Editing a nanobody against a Paenibacillus larvae protein

The target is a glycosyltransferase 2-like domain-containing protein from Paenibacillus larvae.

Target sequence: MLILTWNSFNHTKKCLEALKSTLPDSMVEVVVFDNGSTYGTVPYLADQSWLVTVFQMYTAGFAEALNWALAYTDPESDVILLHNDILVQQPNWIELLQETAYSSPEAGIVGSRLLGGSETNNQQFTGIYEVKQVALTCSYWKKELLNQIGPLDMESAFYLGDADYCLKAKKAGFKVLYDGRISPVHFRHVPTEDPEL

Starting nanobody, numbered sequentially along the chain: QVQLVESGGGLVQAGGSLRLSCTASGYINSRTIMAWYRQAPGKERELVAAISYYGRTLYADSVKGRFTISRDNTKNTVSLQMDSLKPEDTAVYYCNAHLPVVRRGEDYDFWGQGTQVTVSS

In silico complex, binder last:
């Protein structure tokens, strides 16, 4: 599992504390990639012995930071991408996403039903669907996808990175699935140095 | 402590090829990313390529399709094959090892001394 963080210490702490209670005893490695935090986030992460923490020396744009973080993943392992402002409290949510990912050999990415934050209640669907795109903020990636199409294109970082990557996956013959059984809560926090999207 | 020794720099004609090599001594583990950075005169140091222990790679857009990073984990060696070289590739190339932090105050970035690459037109 790969978690991206920058500053938002309270969100990171809440995210990780909730996440820890949902982790199976199975082989899930939690990698936290810190994109150059300057506050209490660094000492907090360094004290978490259950994490693998990577500290970036500078603050990068989203696609660069994510691509660095993806370089730590094992090509024999699937990837779960989770943003530090996502709260997941559901039991077995990892296993449910994995089940959906392996329901079809063509499935590449499985997104979730994100609740809260700046998003509206327009995502009323609680089933499983093939879709054009999903938010990557709580998503399951099969290893075949990342191994075949590689990381994000750096140019898409400032516009629609999620949509661009989902399109790239579909052009390579992968399906993008939405699993509405998984309902993480997205806390909106706008950093003062938020890049224009 | 990690020590990094680069080799393979030099002068080459545009369109030519060079192979850089870097050998790490000291503590390297399966969580260490090895990378090449470059710095041209009057410019900031920039990433060229990175490779994980597991062989996942990252390239700067300016070198994609021309440069290939590879890693030998048994020798703690990272290599950069540079093909179709351009005058704008002229820089000092630095080897880097980036380790995850386990304790506060530990160093997590280690650098070689650099090797000069010069591409003539």
């Amino acid at each position: 599992m790969l978690i991206l963080t920058w500053n938002s210490f309270n969100h990171t702490k809440k995210c990780l504390e909730a996440l820890k209670s949902t982790l199976p005893d199975s082989m899930v490695e939690v990698v936290v990639f810190d994109n150059g935090s300057t506050y209490g986030t660094v000492p907090y992460l360094a004290d978490q012995s259950w994490l693998v923490t990577v500290f970036q020396m500078y603050t990068a744009g989203f696609a660069e930071a994510l691509n660095w973080a993806l370089a730590y993943t094992d090509p024999e392992s699937d990837v779960i991408l989770l943003h530090n402002d996502i709260l997941v409290q559901q039991p077995n949510w990892i296993e449910l996403l994995q089940e959906t990912a392996y329901s079809s050999p063509e499935a590449g990415i499985v997104g979730s039903r994100l609740l809260g934050g700046s998003e509206t209640n327009n995502q009323q669907f609680t089933g499983i669907y093939e879709v054009k795109q999903v938010a990557l903020t709580c998503s399951y990636w099969k290893k075949e996808l990342l191994n075949q199409i590689g990381p994000l294109d750096m140019e898409s970082a400032f516009y629609l990175g999620d949509a661009d990557y989902c399109l790239k996956a579909k052009k390579a013959g992968f399906k993008v699935l939405y699993d509405g059984r998984i309902s993480p809560v997205h806390f909106r926090h706008v950093p003062t140095e938020d890049p224009e999207l | 402590q990690v020590q990094l020794v680069e080799s393979g720099g030099g002068l080459v004609q545009a369109g030519g090829s060079l192979r850089l090599s870097c050998t790490a001594s000291g503590y390297i583990n399966s969580r260490t990313i090895m990378a090449w950075y470059r710095q041209a005169p009057g410019k900031e140091r920039e990433l060229v390529a990175a490779i994980s222990y597991y062989g996942r790679t990252l390239y700067a857009d300016s070198v994609k399709g021309r440069f290939t990073i590879s890693r030998d984990n048994t020798k703690n060696t990272v290599s950069l094959q540079m093909d179709s070289l351009k005058p704008e590739d002229t820089a000092v190339y630095y080897c880097n090892a980036h380790l995850p932090v386990v304790r506060r105050g530990e160093d997590y970035d280690f650098w070689g001394q650099g090797t000069q690459v010069t591409v003539s037109s």

All structures and outcomes here are computed, and none has been confirmed by experiment.

Problem: Does phenylalanine in place of the binder's Leu58 sacrifice predicted binding strength?

Solution: Yes, predicted strength is sacrificed. This CDR2 leucine rests against target helix residues Asn67 and Trp68. The candidate cannot be placed reliably, so what the ring would touch is unknown.

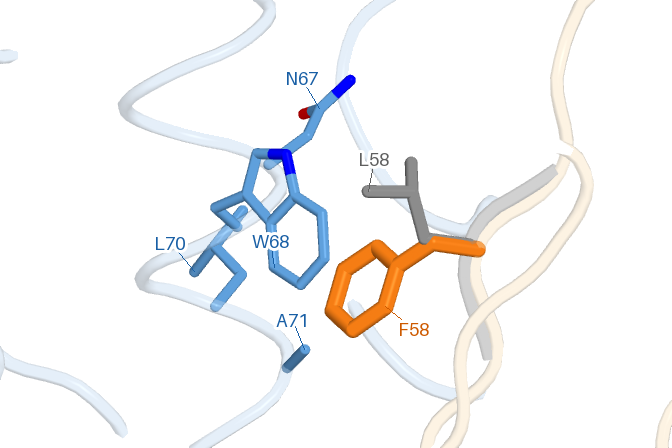
Phenylalanine in place of Leu58, overlaid on the earlier pose near target Asn67 and Trp68, with the old side chain gray, the new one orange and target residues blue. These views use one predicted model apiece and draw its polar contacts as dashes; the text goes by what most predictions agree on, which may be fewer bonds.

Problem: Is modelled binding enhanced by tyrosine in place of the binder's Pro100?

Solution: No, it is diminished. The CDR3 proline lies on target strand residues Val52 and Val54. With tyrosine no dependable pose emerges, perhaps because the ring needs too much room.

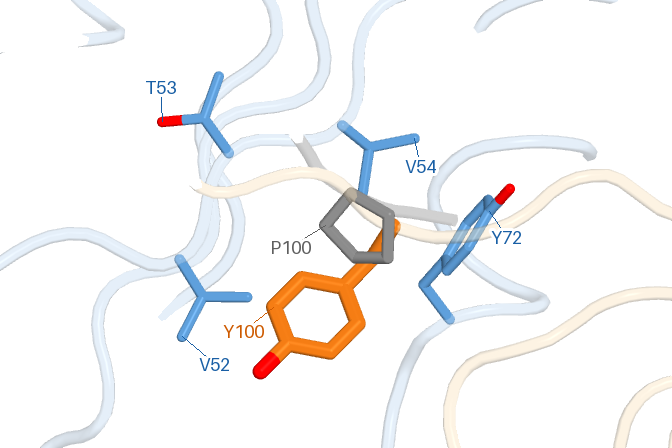
Tyrosine in place of Pro100, near target Val52 and Val54.

Problem: Is phenylalanine in place of the binder's Ser52 a predicted improvement?

Solution: No, it is a step backward. The small CDR2 serine only grazes target Ala71. Bulk may crowd this spot, though the candidate's pose is too uncertain to tell.

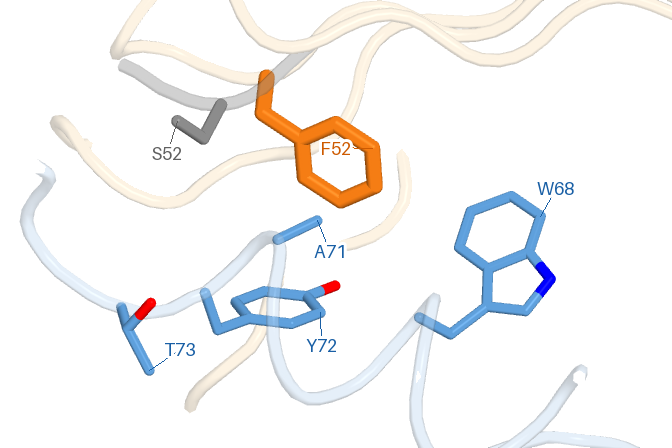
Phenylalanine in place of Ser52, near target Trp68 and Ala71.

Problem: With isoleucine in place of the binder's Leu58 and asparagine in place of its Asp109, which way does predicted binding move?

Solution: Upward, and this candidate becomes the current lead. Isoleucine still meets target Asn67 and Trp68, while the CDR3 asparagine keeps target Met57. Different branching or one less charge beside a nonpolar partner could help, but the unchanged contacts single out neither edit.

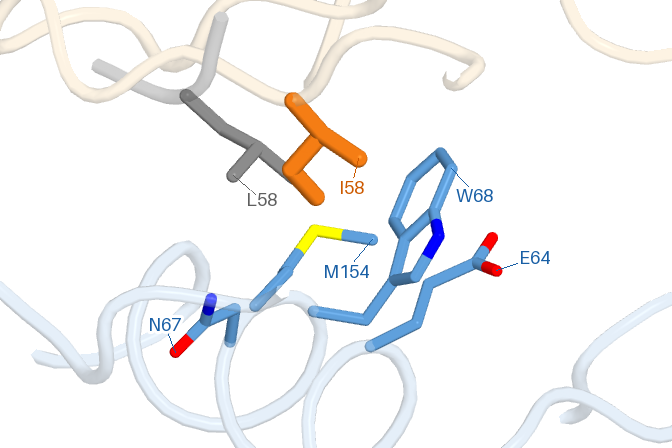
Isoleucine in place of Leu58, near target Asn67 and Trp68.

Problem: Assess whether phenylalanine in place of the binder's Ile58 damages computed binding.

Solution: It does; computed binding suffers badly. Isoleucine sits against target Asn67 and Trp68, whereas the ring again leaves the complex without a trustworthy pose.

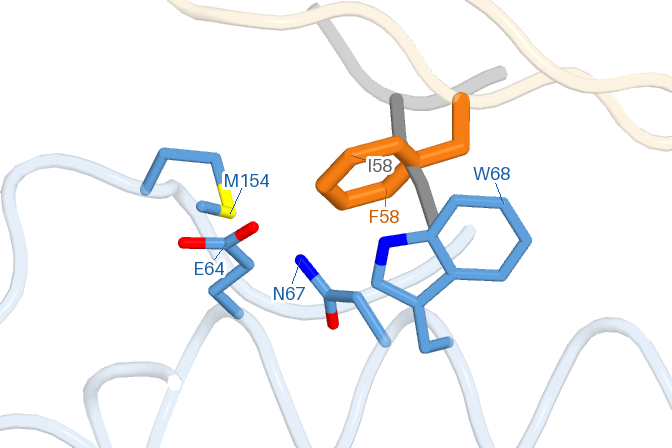
Phenylalanine in place of Ile58, near target Asn67 and Trp68.

Problem: Are phenylalanine in place of the binder's Tyr54 and arginine in place of its Pro100 deleterious to predicted binding?

Solution: Yes, the pair is deleterious. The CDR2 phenylalanine keeps target Pro75 and adds Asp74. Arginine retains target Val52 but gives up Val54 and Tyr72, and binder Arg104 loses its salt bridge to target Asp47. A long, charged side chain may suit this largely nonpolar patch poorly, though either edit could be responsible.

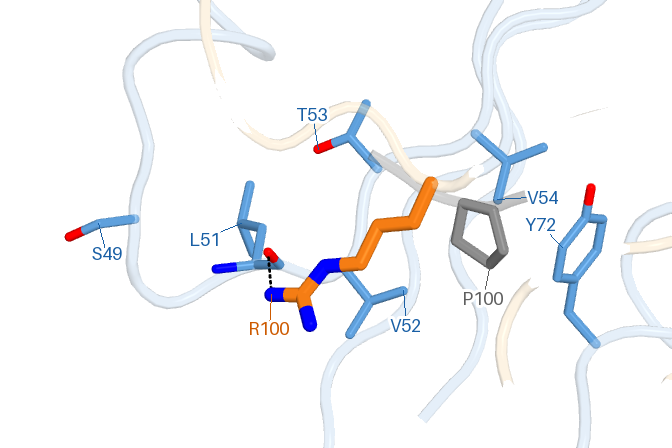
Arginine in place of Pro100, near target Val52, Val54 and Tyr72.

Problem: Does methionine in place of both the binder's Arg56 and Arg104 sacrifice expected binding strength?

Solution: Yes, expected strength falls. In CDR2, Arg56 hydrogen-bonds to target Thr73 and the Leu70 backbone; methionine instead leans on Leu70, Leu146 and Pro151. In CDR3, Met104 keeps target Ala46 but cannot form the salt bridge with Asp47. Nonpolar contact apparently fails to repay the combined polar losses.

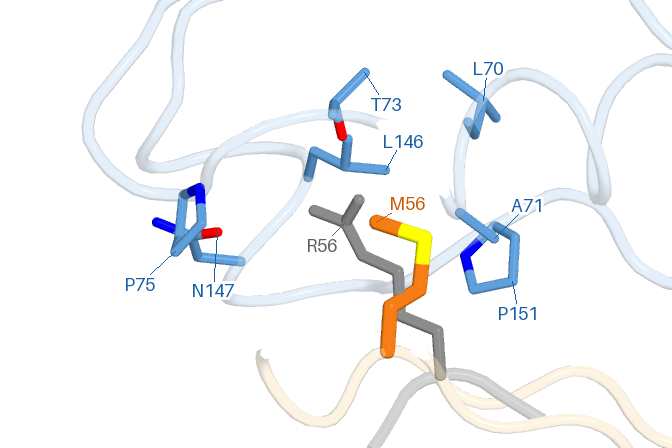
Methionine in place of Arg56, near target Leu70, Thr73, Leu146 and Pro151.

Problem: Is predicted binding enhanced by asparagine in place of the binder's Arg31?

Solution: No, it is greatly diminished, and no reliable pose remains. The CDR1 arginine forms a salt bridge with target Glu29 and hydrogen-bonds to the Tyr72 backbone. Asparagine probably lacks the charge and reach to replace it.

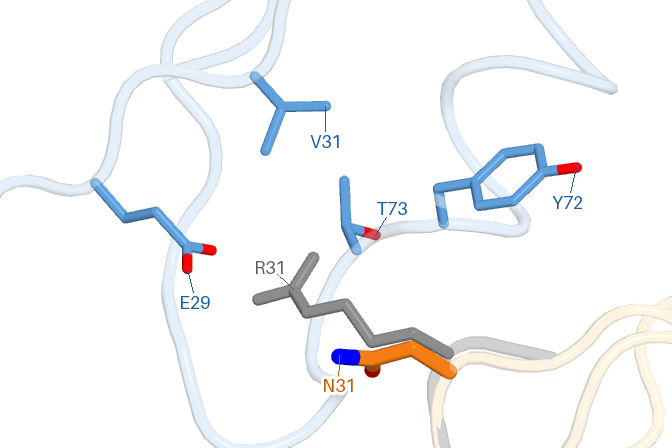
Asparagine in place of Arg31, overlaid on the earlier pose near target Glu29 and Tyr72.

Problem: Do valine in place of the binder's Ile33 and leucine in place of its His98 improve on the current lead in the predictions?

Solution: Yes, they do, and both are carried forward. The CDR1 valine preserves contact with target Trp68, Ala71 and Tyr72. The CDR3 histidine hydrogen-bonds to target Tyr72 and the Phe55 backbone; leucine lies against Val54 and bonds to Tyr72 through its own backbone. A nonpolar side chain plausibly suits that neighborhood, but the gain belongs to the pair.

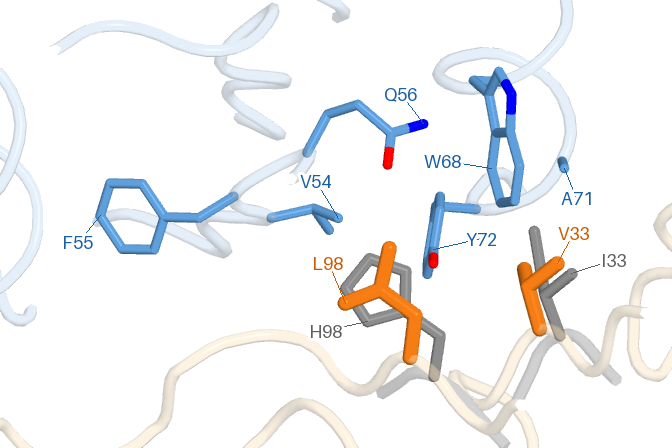
Leucine in place of His98 and valine in place of Ile33, near target Val54, Trp68 and Tyr72.

Problem: For phenylalanine in place of the binder's Leu98, indicate the direction of any change in modelled binding.

Solution: Steeply downward. Leucine fits by target Val54 and Tyr72, while phenylalanine yields no credible placement. The larger, rigid ring may exceed the space available.

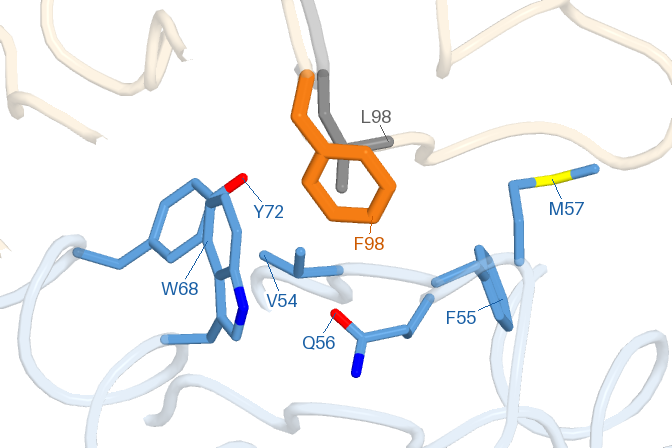
Phenylalanine in place of Leu98, near target Val54 and Tyr72.

Problem: Assess whether tryptophan in place of the binder's Ala35 damages predicted binding.

Solution: It does, severely. The CDR1 alanine just brushes target Trp68. Tryptophan presses against Trp68 and Tyr72 and hydrogen-bonds to the latter, but binder Val33, Tyr37 and Ser52 lose target Trp68, Tyr58 and Ala71, respectively. The big ring seems to win its contacts by displacing its neighbors.

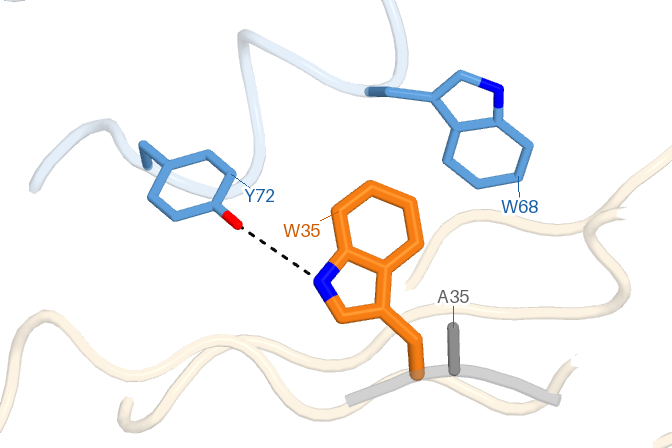
Tryptophan in place of Ala35, near target Trp68 and Tyr72.

Problem: Is proline in place of the binder's Arg104 deleterious to computed binding?

Solution: Yes, it is deleterious. Arginine touches target Pro43 and Ala46 and pairs with Asp47, while proline hardly reaches Ala46. As with methionine here, the missing salt bridge is a likely cost.

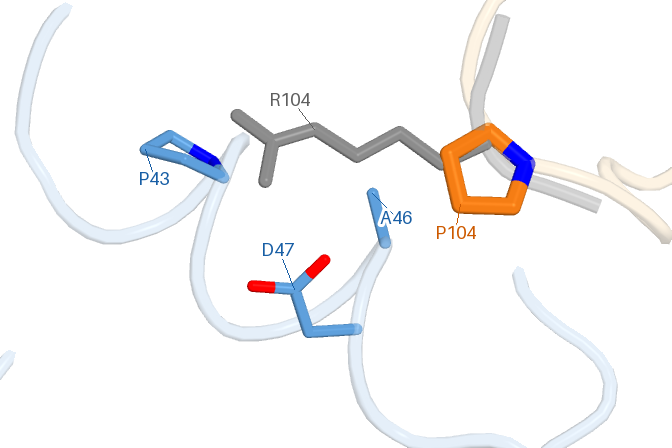
Proline in place of Arg104, near target Pro43, Ala46 and Asp47.

Problem: Do tryptophan in place of the binder's Tyr54 and glycine in place of its Leu98 sacrifice predicted binding strength?

Solution: Yes, the candidate is predicted to be weaker. Tryptophan adds target Thr73 to the Asp74 and Pro75 contacts, but glycine abandons target Val54 and only skims Tyr72. The emptied space may outweigh the broader ring, although the edits are not separated.

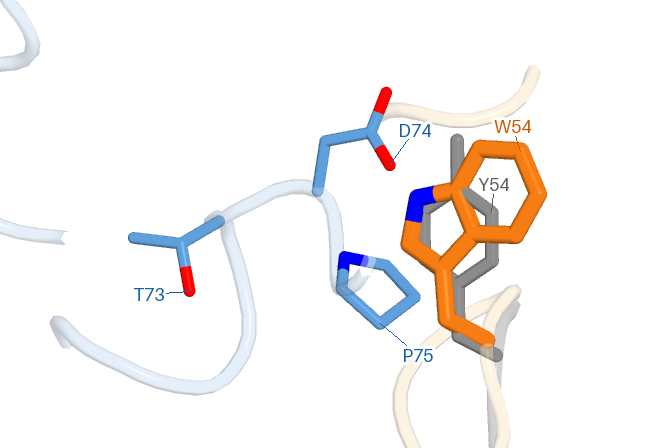
Tryptophan in place of Tyr54, near target Thr73, Asp74 and Pro75.

Problem: Is expected binding enhanced by alanine in place of the binder's Pro100?

Solution: Yes, it is enhanced, and this candidate takes over as the current lead. Alanine keeps target Tyr72 but releases Val52 and Val54, so the contacts do not explain the gain. A small residue without proline's backbone constraint may let CDR3 settle better.

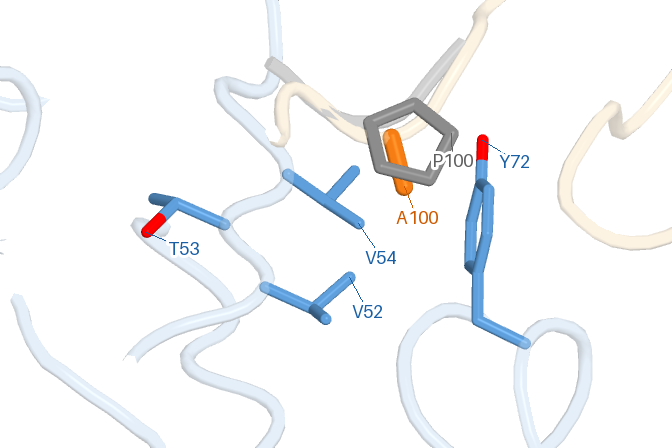
Alanine in place of Pro100, near target Val52, Val54 and Tyr72.

Problem: Are histidine in place of the binder's Arg31 and phenylalanine in place of its Ile58 a predicted improvement over the current lead?

Solution: No, they are a long step backward. Histidine touches target Val52 but reduces the Glu29 salt bridge to a hydrogen bond. Phenylalanine trades target Trp68 and Met154 for Ala71 and Pro151, and binder Val33 also loses Trp68. Both sites may contribute to the decline.

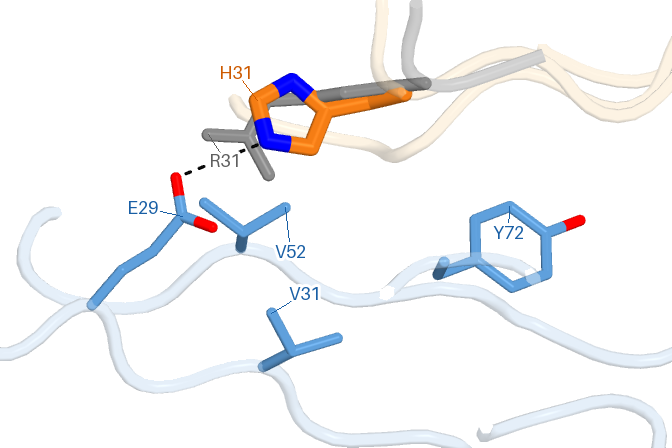
Histidine in place of Arg31, near target Glu29 and Val52.

Problem: With phenylalanine in place of the binder's Ile58 and leucine in place of its Val102, which way does predicted binding move?

Solution: There is no clear change, and the current lead stays. The ring now keeps isoleucine's target partners, Asn67, Trp68 and Met154, while the CDR3 leucine lets go of target Val52. Binder Arg56 loses its hydrogen bonds, but binder Tyr37 gains one to target Tyr58. Phenylalanine can evidently fit here, apparently depending on the surrounding sequence.

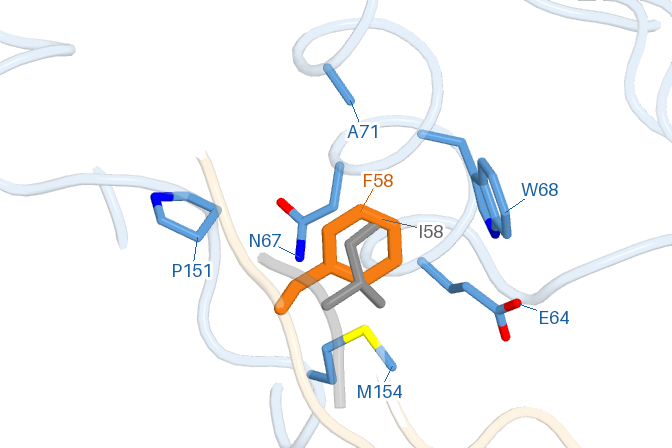
Phenylalanine in place of Ile58, near target Asn67, Trp68 and Met154.

Problem: Assess whether histidine in place of the binder's Arg31, on its own, damages modelled binding.

Solution: It does; modelled binding suffers, though less than when Phe58 accompanies it. Histidine again touches target Val52 and offers Glu29 only a hydrogen bond. Together with the asparagine result, this suggests that arginine's charge and length matter.

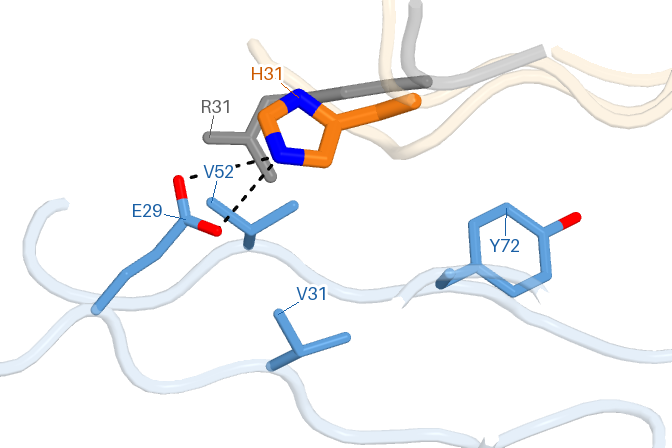
Histidine in place of Arg31, near target Glu29 and Val52.

The best design overall carries Val33, Ile58, Leu98, Ala100 and Asn109. It has a confidently modelled interface and is predicted to bind far better than the start.

Final sequence: QVQLVESGGGLVQAGGSLRLSCTASGYINSRTVMAWYRQAPGKERELVAAISYYGRTIYADSVKGRFTISRDNTKNTVSLQMDSLKPEDTAVYYCNALLAVVRRGEDYNFWGQGTQVTVSS

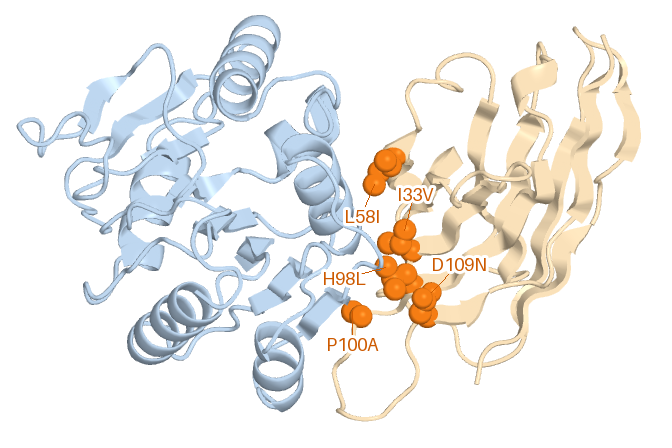
The final complex, with the target pale blue, the binder pale orange and side chains that differ from the start as orange spheres.

The predictions favor a binder that covers the target's helix around Trp68, Ala71 and Tyr72, and its strand around Val54, with modest nonpolar side chains: valine at 33, isoleucine at 58, leucine at 98 and alanine at 100. Of these edits, only the alanine is tested alone. Binder Val101 pairs backbone to backbone with target Thr53, and Asn109 meets target Met57.

They also favor arginine at binder positions 31 and 104, opposite target Glu29 and Asp47, and, less certainly, at 56 beside target Thr73. Avoid giving up those salt bridges, placing large rings at binder positions 35, 52 or 100, or putting phenylalanine at 98. Glycine at 98 is suspect, and phenylalanine at 58 at best breaks even.